# Tuning a minibinder against glutathione peroxidase

The starting design is a helical minibinder of 65 residues, modelled with its second and third helices against a surface of glutathione peroxidase made mostly of loops.

Target sequence: MWMSCSNKANRVSSAPAPGTGANTGTAADPKKASEMFYSFKMKSIDGTEIDFNRFRGKKVLLVNTASKCGYTPQYKQLEELHQKMGDKLVILGFPANNFLRQEPGTNQEIAEFCQKNYGVTFQMFEKISVKGDDQHPLYKFLSDKSLNGWNDQEPTWNFCKYLVDENGNLVKFFKSGAEPMGEEILSAVQ

Starting binder: MEKSREYFYEKIEEIREMKNEKNFPEAFDRVPDLLNEAEKFGDKELYEKIKKLYFEIQRESEKHR

Co-folded model of the target and the binder:
């Protein structure tokens, strides 16, 4: 069992419905949370540093991705959404191997896969961990209400999505089955 | 509803029927939550059975294309 010991810390909490923000813990001050979001600097999948400060004033859709998942065809709709929304929406893709090891390749292999099979032009990042003891600080932020001011919801599978609004506030979480060009996501990003 | 081994077997069969009918999107949508529930339930045999079902669905979906 490749995950028998490492996933005891995976907190599957009954997070509130997307957009409600209701929970029992202490939420971060919204301004402090938004400034923390914009303070991130992370490597793109090709090794370039991306400063999240450049996303001020835009909605940001953050998606943990994988190349060997039944939801991988969502890359096509993510690219379509990217093209449709233009400068109003930034899509950020974070390859992650956390769910049944469905992203095993190197960053170079992942980048080639995305370009060759789906023509991805939205921002992809180097592979990170999105849960557990080696969770990247960005995903700790997204899943800890004391940091993000809204929710404690962790990713539950590949292709979960978080939405940050134009002011840096985390406002929505979408499960894997929410299609990028579906009504739920379109209504939230338009 | 409280989780039991009966609950998991019932859900597994529902998903298997969706797979057999080639309704792969609906079958896929059900498996991640069930797998996470089985992990919390603490039954290793059920977890592995659901994991195997997930990969069967993935493999068949790829062949169907």
């Amino acid at each position: 069992m490749w995950m028998s010991c490492s996933n005891k810390a995976n907190r599957v909490s009954s997070a509130p419905a997307p957009g409600t923000g209701a929970n029992t813990g202490t939420a971060a001050d919204p301004k402090k949370a938004s400034e923390m979001f914009y303070s991130f600097k992370m490597k793109s999948i090709d090794g370039t540093e991306i400063d999240f400060n450049r996303f001020r004033g835009k909605k940001v859709l953050l998606v943990n991705t994988a190349s060997k998942c039944g939801y991988t065809p969502q890359y096509k709709q993510l690219e379509e959404l990217h093209q449709k929304m233009g400068d109003k929406l930034v899509i950020l893709g974070f390859p992650a191997n956390n769910f049944l090891r469905q992203e095993p390749g190197t960053n170079q292999e992942i980048a080639e896969f995305c370009q060759k099979n789906y023509g991805v032009t939205f921002q992809m990042f180097e592979k990170i961990s999105v849960k557990g003891d080696d969770q990247h600080p960005l995903y700790k932020f997204l899943s800890d209400k004391s940091l993000n001011g809204w929710n404690d919801q962790e990713p539950t599978w590949n292709f979960c999505k978080y939405l940050v609004d134009e002011n840096g506030n985390l406002v929505k979480f979408f499960k894997s089955g929410a299609e990028p060009m579906g009504e739920e996501i379109l209504s939230a990003v338009q | 509803m409280e989780k039991s081994r009966e609950y998991f077997y019932e859900k597994i069969e529902e998903i298997r029927e969706m797979k057999n009918e080639k309704n792969f999107p609906e079958a896929f949508d059900r498996v991640p939550d069930l797998l996470n529930e089985a992990e919390k339930f603490g039954d290793k045999e059920l977890y592995e059975k659901i994991k195997k079902l997930y990969f069967e669905i993935q493999r068949e979906s790829e062949k169907h294309r």

On helix 2, binder F28 rests against target G70, while P32 and L35 meet target W157. Binder D29 hydrogen-bonds to target Y71, D33 forms a salt bridge with target K175, and N36 bonds to the backbone of target T156. On helix 3, binder K51, Y54 and F55 gather around target L100, with Y54 also reaching target W157.

All structures and effects here are computed from models of the interface, not measured. Each candidate mutates the current lead, the best binder so far, and is compared with it.

## Candidate 1: F28V, D29Q, Y54F

With F28V, D29Q and Y54F, predicted affinity decreases. The mutations shrink the side chain against target G70, neutralize the partner of target Y71 and remove a hydroxyl near target W157. No reliable binding arrangement emerges, and their effects cannot be separated.

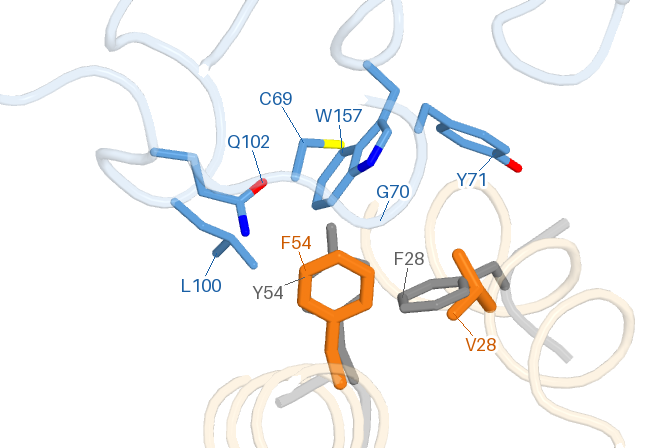
Y54F and F28V near target G70, Y71, L100 and W157, with old side chains gray, new ones orange and target residues blue. Here and below, any dashes link polar atoms that lie close in one sampled model; a bond that most other predictions lack is treated as absent in the text.

## Candidate 2: E39N, Y54N, F55I

Combining E39N, Y54N and F55I is predicted to diminish binding. Binder E39 only grazes the target, whereas both aromatic rings lie against target L100. Losing that nonpolar cover is a plausible cause, though the candidate's placement is uncertain.

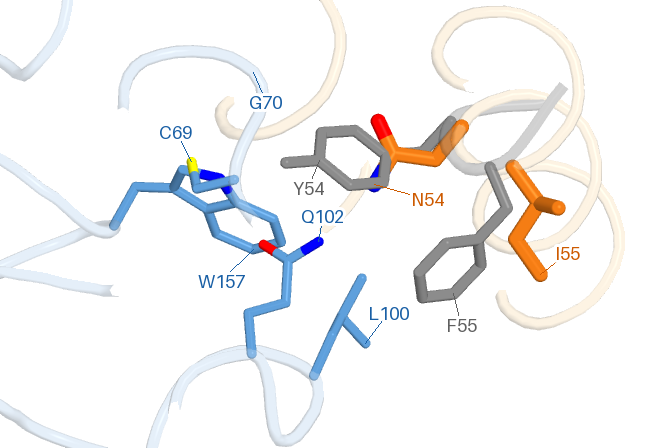
Y54N and F55I, overlaid on the earlier design's pose, near target L100, Q102 and W157.

## Candidate 3: Y47F

Y47F leaves predicted affinity essentially unchanged. Without its hydroxyl, this helix 3 ring makes fuller contact with target L100, and binder F28 gains contact with target Y71. These additions bring no clear benefit, so the starting design remains the current lead.

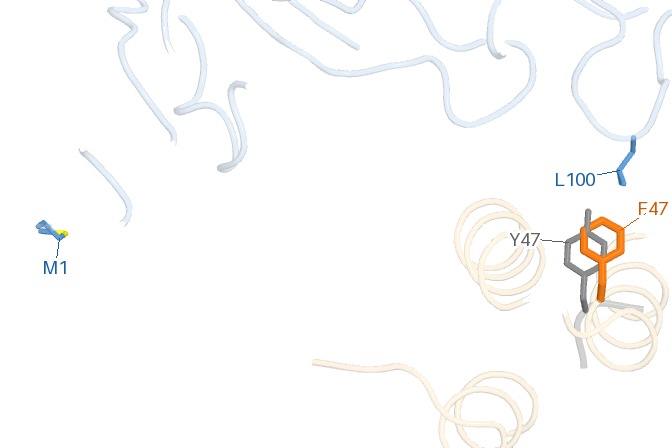
Y47F with target M1 and L100.

## Candidate 4: E48M, K51I, F55W

The set E48M, K51I and F55W is disfavored by the calculation. In the current lead, K51 and F55 touch target L100, while E48 has no steady partner. The branched isoleucine or larger tryptophan may fit poorly around that leucine, but there is no dependable structure to check.

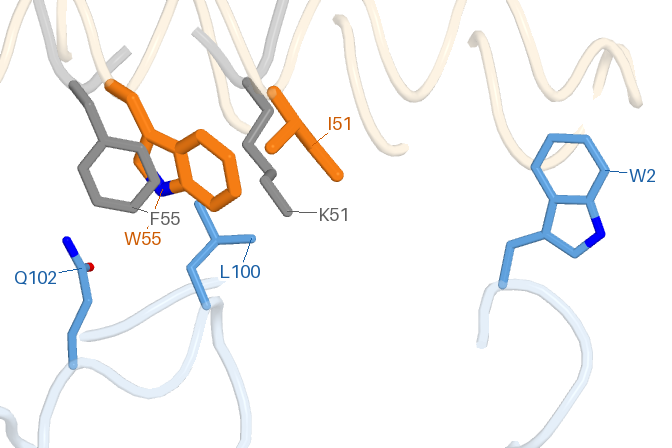
F55W and K51I with target W2, L100 and Q102.

## Candidate 5: S61F

S61F is predicted to boost binding greatly. The serine, late in helix 3, has no steady contact, whereas phenylalanine lies against target G70 and Y71. Glycine lacks a side chain, so its exposed backbone probably suits a flat ring.

The binder also shifts, bringing its F28 to target Y71, its Q58 to target C69 and its R65 to target P73. This candidate becomes the current lead.

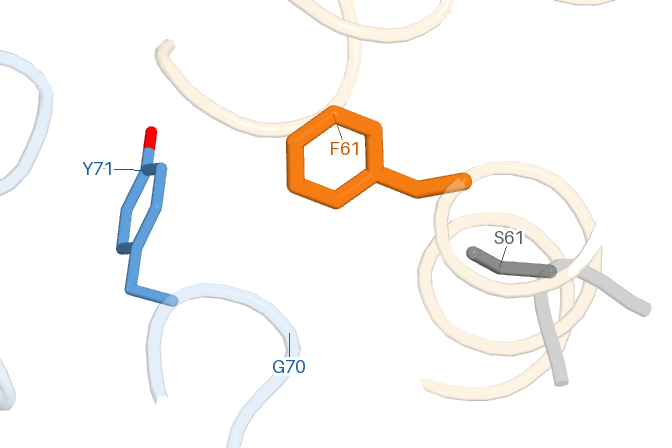
S61F beside target G70 and Y71.

## Candidate 6: Q58Y

Predicted affinity decreases sharply with Q58Y. The glutamine on helix 3 hydrogen-bonds to target Q102 and to the backbone of target K68 and G70. Tyrosine touches the same loop but makes none of these bonds, and the binder shifts, separating its F61 from target G70. An amide, able to donate and accept hydrogen bonds in little space, seems the better match.

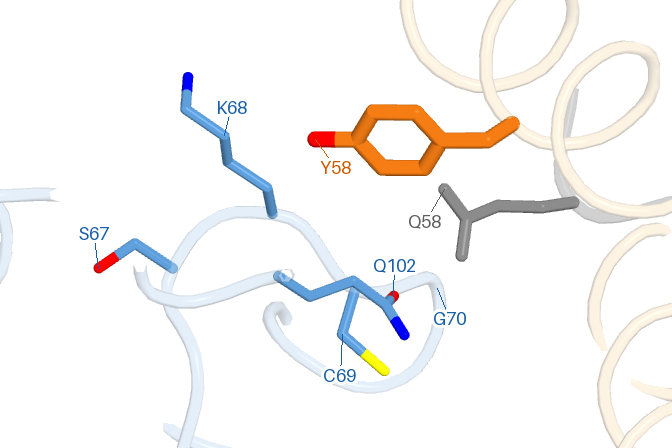
Q58Y with target K68, C69, G70 and Q102.

## Candidate 7: F28Y, N36R, F55V

Together, F28Y, N36R and F55V are expected to reduce affinity substantially. They add a hydroxyl near target G70 and Y71, replace the amide bonded to target T156 with a long cation, and shrink a neighbor of target L100. Any could contribute, and the binder's position is left unresolved.

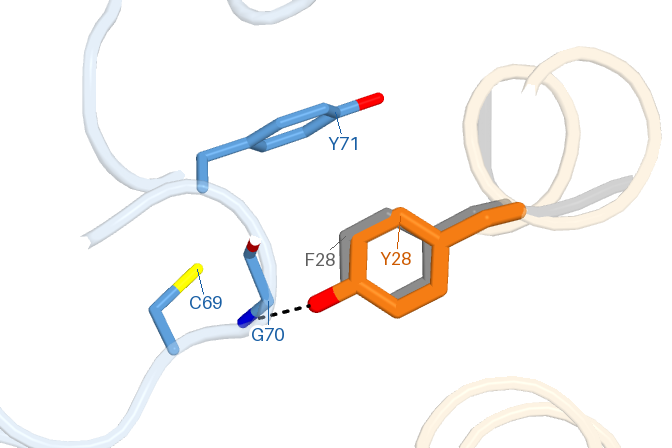
F28Y near target C69, G70 and Y71.

## Candidate 8: K51R

K51R is predicted to destabilize the complex severely. The lysine leans against target L100, presumably through its hydrocarbon stem. Arginine keeps the charge, so its broader tip may be the difficulty, although no trustworthy model of the new contacts is available.

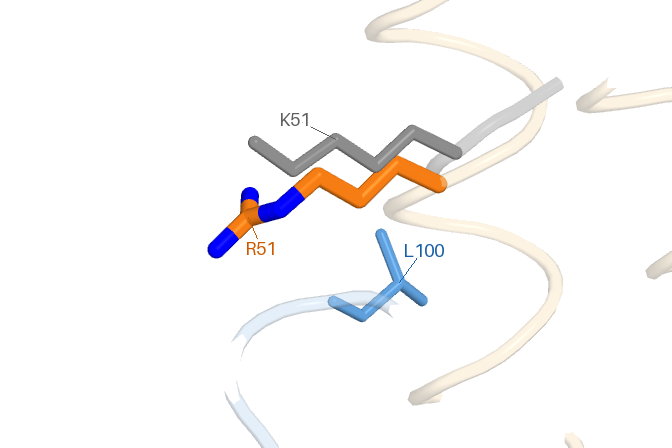
K51R beside target L100.

## Candidate 9: F28A

The calculation strongly disfavors F28A. Alanine removes the ring that covers target G70 and Y71, and the binder can no longer be placed reliably. As a lone mutation, it suggests that this ring helps anchor helix 2.

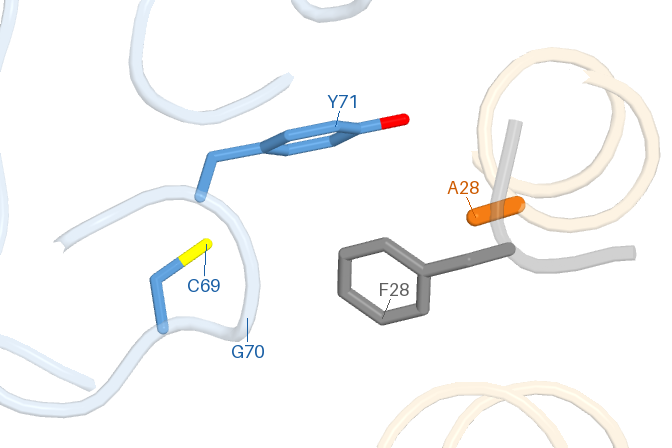
F28A near target C69, G70 and Y71.

## Candidate 10: P32S, Q58K, F61Y

P32S, Q58K and F61Y bring a large decrease in predicted affinity. They change a contact with target W157, replace the amide that bonds to target Q102 and nearby backbone, and add a hydroxyl by target G70 and Y71. With no convincing complex, the loss cannot be assigned to one mutation.

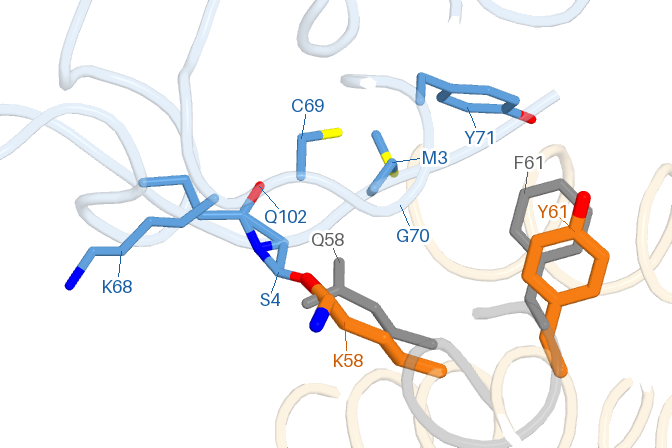
Q58K and F61Y with target K68, C69, G70, Y71 and Q102.

## Candidate 11: F28H, K51L, R65S

The combination of F28H, K51L and R65S is predicted to diminish binding markedly. Histidine still meets target G70 and Y71, and leucine still meets target L100. Serine at the binder's end, however, loses arginine's backbone bond to target G70 and its contact with target P73.

Binder L35 also parts from target L100, and binder Y54 from target Q102. The cost may therefore be spread across the interface.

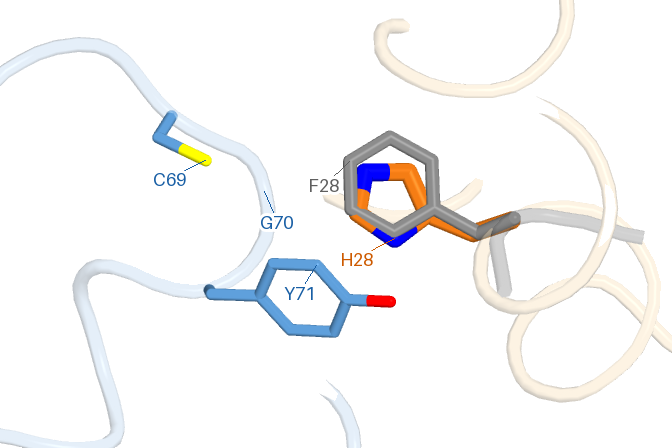
F28H near target C69, G70 and Y71.

## Candidate 12: F28L, F61A, E62K

With F28L, F61A and E62K, predicted affinity decreases steeply. Both rings against target G70 and Y71 disappear, and a charge is reversed at the fringe of the interface. The missing rings are the likelier explanation, but the binding geometry is too uncertain to tell.

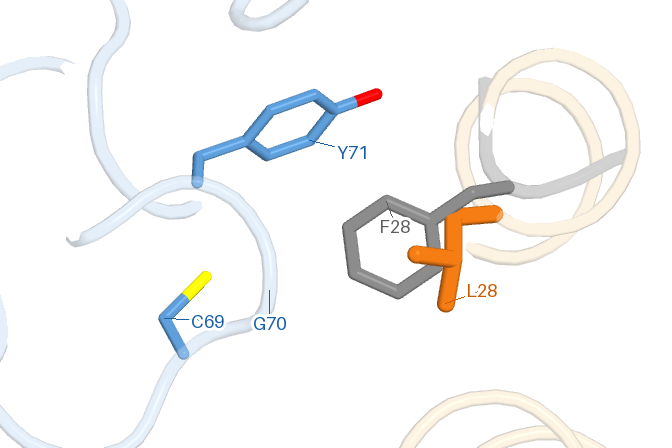
F28L near target C69, G70 and Y71.

## Candidate 13: Y47F

Y47F, now in a binder carrying S61F, is expected to enhance affinity. The tyrosine only brushes target L100 and the phenylalanine has no steady target contact, so the contacts do not explain the gain. A mutation that is neutral in the starting design thus joins S61F in the current lead.

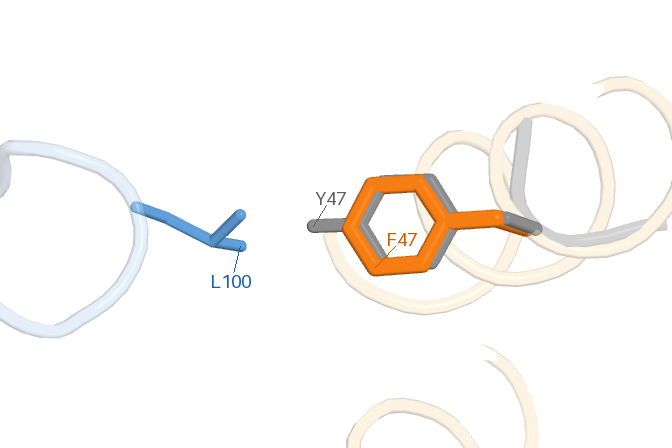
Y47F with target L100.

## Candidate 14: N36Y

N36Y is strongly disfavored by the calculation. The asparagine bonds to the backbone of target T156 and touches target W157. Tyrosine instead bonds to target E154 and rests against T156, while binder F61 loses target Y71. In this setting, the new contacts apparently fail to repay those lost.

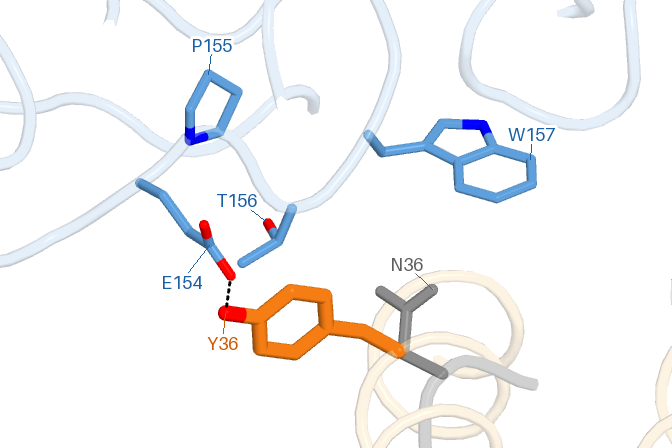
N36Y with target E154, P155, T156 and W157.

## Candidate 15: D33Y, F61H, R65D

D33Y, F61H and R65D are predicted to destabilize the complex greatly. They remove the acid paired with target K175, make the ring by target G70 and Y71 more polar, and reverse the charge near target P73. The prediction settles on no clear arrangement, leaving each mutation's share unknown.

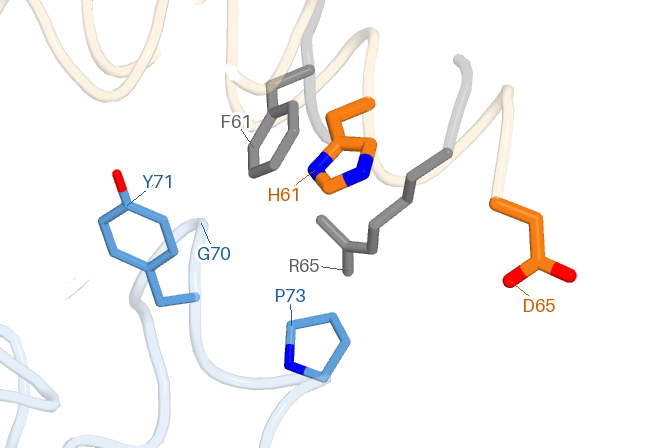
F61H and R65D near target G70, Y71 and P73.

## Candidate 16: F61A

F61A alone is expected to reduce affinity sharply. A methyl group replaces the ring against target G70 and Y71, and the binder's placement becomes doubtful. Alanine and the original serine both fare far worse than phenylalanine, suggesting that this position needs a broad contact surface.

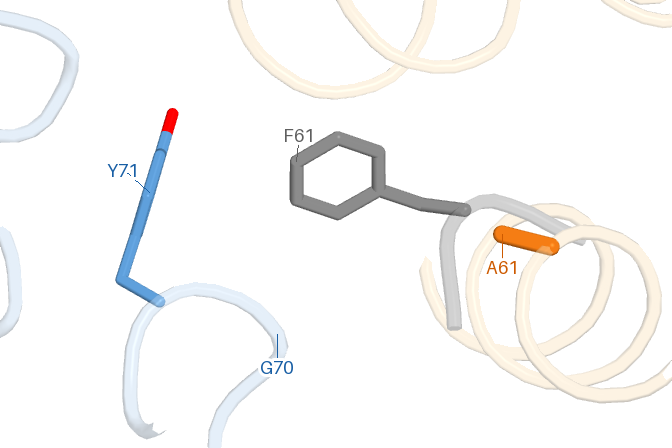
F61A beside target G70 and Y71.

## Candidate 17: P25K, P32S, N36Y

Predicted affinity increases with P25K, P32S and N36Y, all on helix 2. Where proline has no steady contact, binder K25 forms a salt bridge with target E179 and a hydrogen bond to the backbone of target G177. Binder S32 keeps the contact with target W157, and Y36 bonds to target E154 while lying against target T156 and W157.

Elsewhere, binder E39 gains a salt bridge with target K131, although Q58 loses its bond to target K68 and F61 loses target Y71. Replacing the prolines may let the helix accommodate a tyrosine that is costly alone, or the new salt bridges may outweigh that cost. All three mutations enter the current lead, with none individually credited.

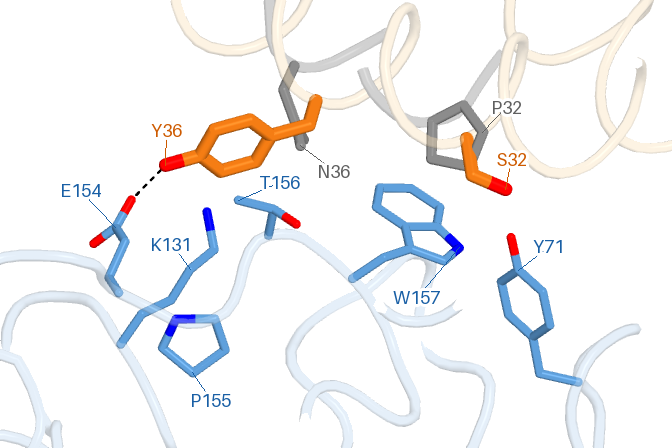
N36Y and P32S with target K131, E154, T156 and W157.

## Candidate 18: Y54F

Y54F is predicted to diminish binding. The ring still meets target L100 and W157, but the hydrogen bonds to target Q102 and W157 vanish with the hydroxyl. Binder Y36 also loses target W157, and Q58 loses target C69. Tyrosine appears to suit this partly polar site, and it stays.

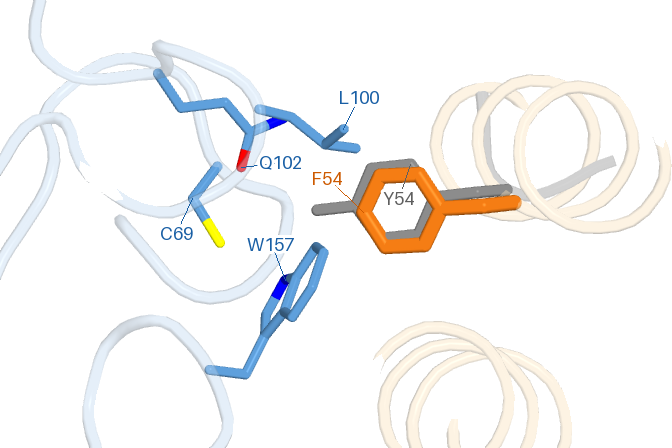
Y54F with target C69, L100, Q102 and W157.

## The final design

The best design overall is candidate 17, carrying P25K, P32S, N36Y, Y47F and S61F. Its predicted affinity is far above that of the starting design, and its interface is modelled with confidence.

Final binder: MEKSREYFYEKIEEIREMKNEKNFKEAFDRVSDLLYEAEKFGDKELFEKIKKLYFEIQREFEKHR

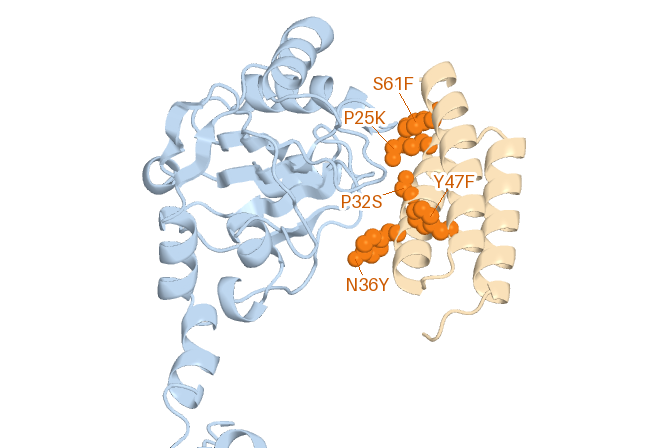
The whole final complex, with the target pale blue, the binder pale orange and side chains that differ from the start as orange spheres.

## What this target wants from a binder

The predictions favor phenylalanines at binder positions 28 and 61, against the target surface around G70. Nearby they favor side chains that combine close contact with hydrogen bonding: binder Q58 for target Q102 and the G70 backbone, and binder Y54 for target Q102 and W157. Around target L100, the favored binder retains L35, K51 and F55. Phenylalanine at binder position 47 helps once F61 is present, for no evident structural reason.

Along helix 2, the best model pairs binder K25, D33 and E39 with target E179, K175 and K131, respectively, and keeps binder D29 bonded to target Y71. These pairings are not tested singly, and binder K25, S32 and Y36 are supported only as a set.

In the binder, the calculations argue against small side chains at 28 or 61, tyrosine at 58, arginine at 51, removal of the Y54 hydroxyl, and N36Y on its own.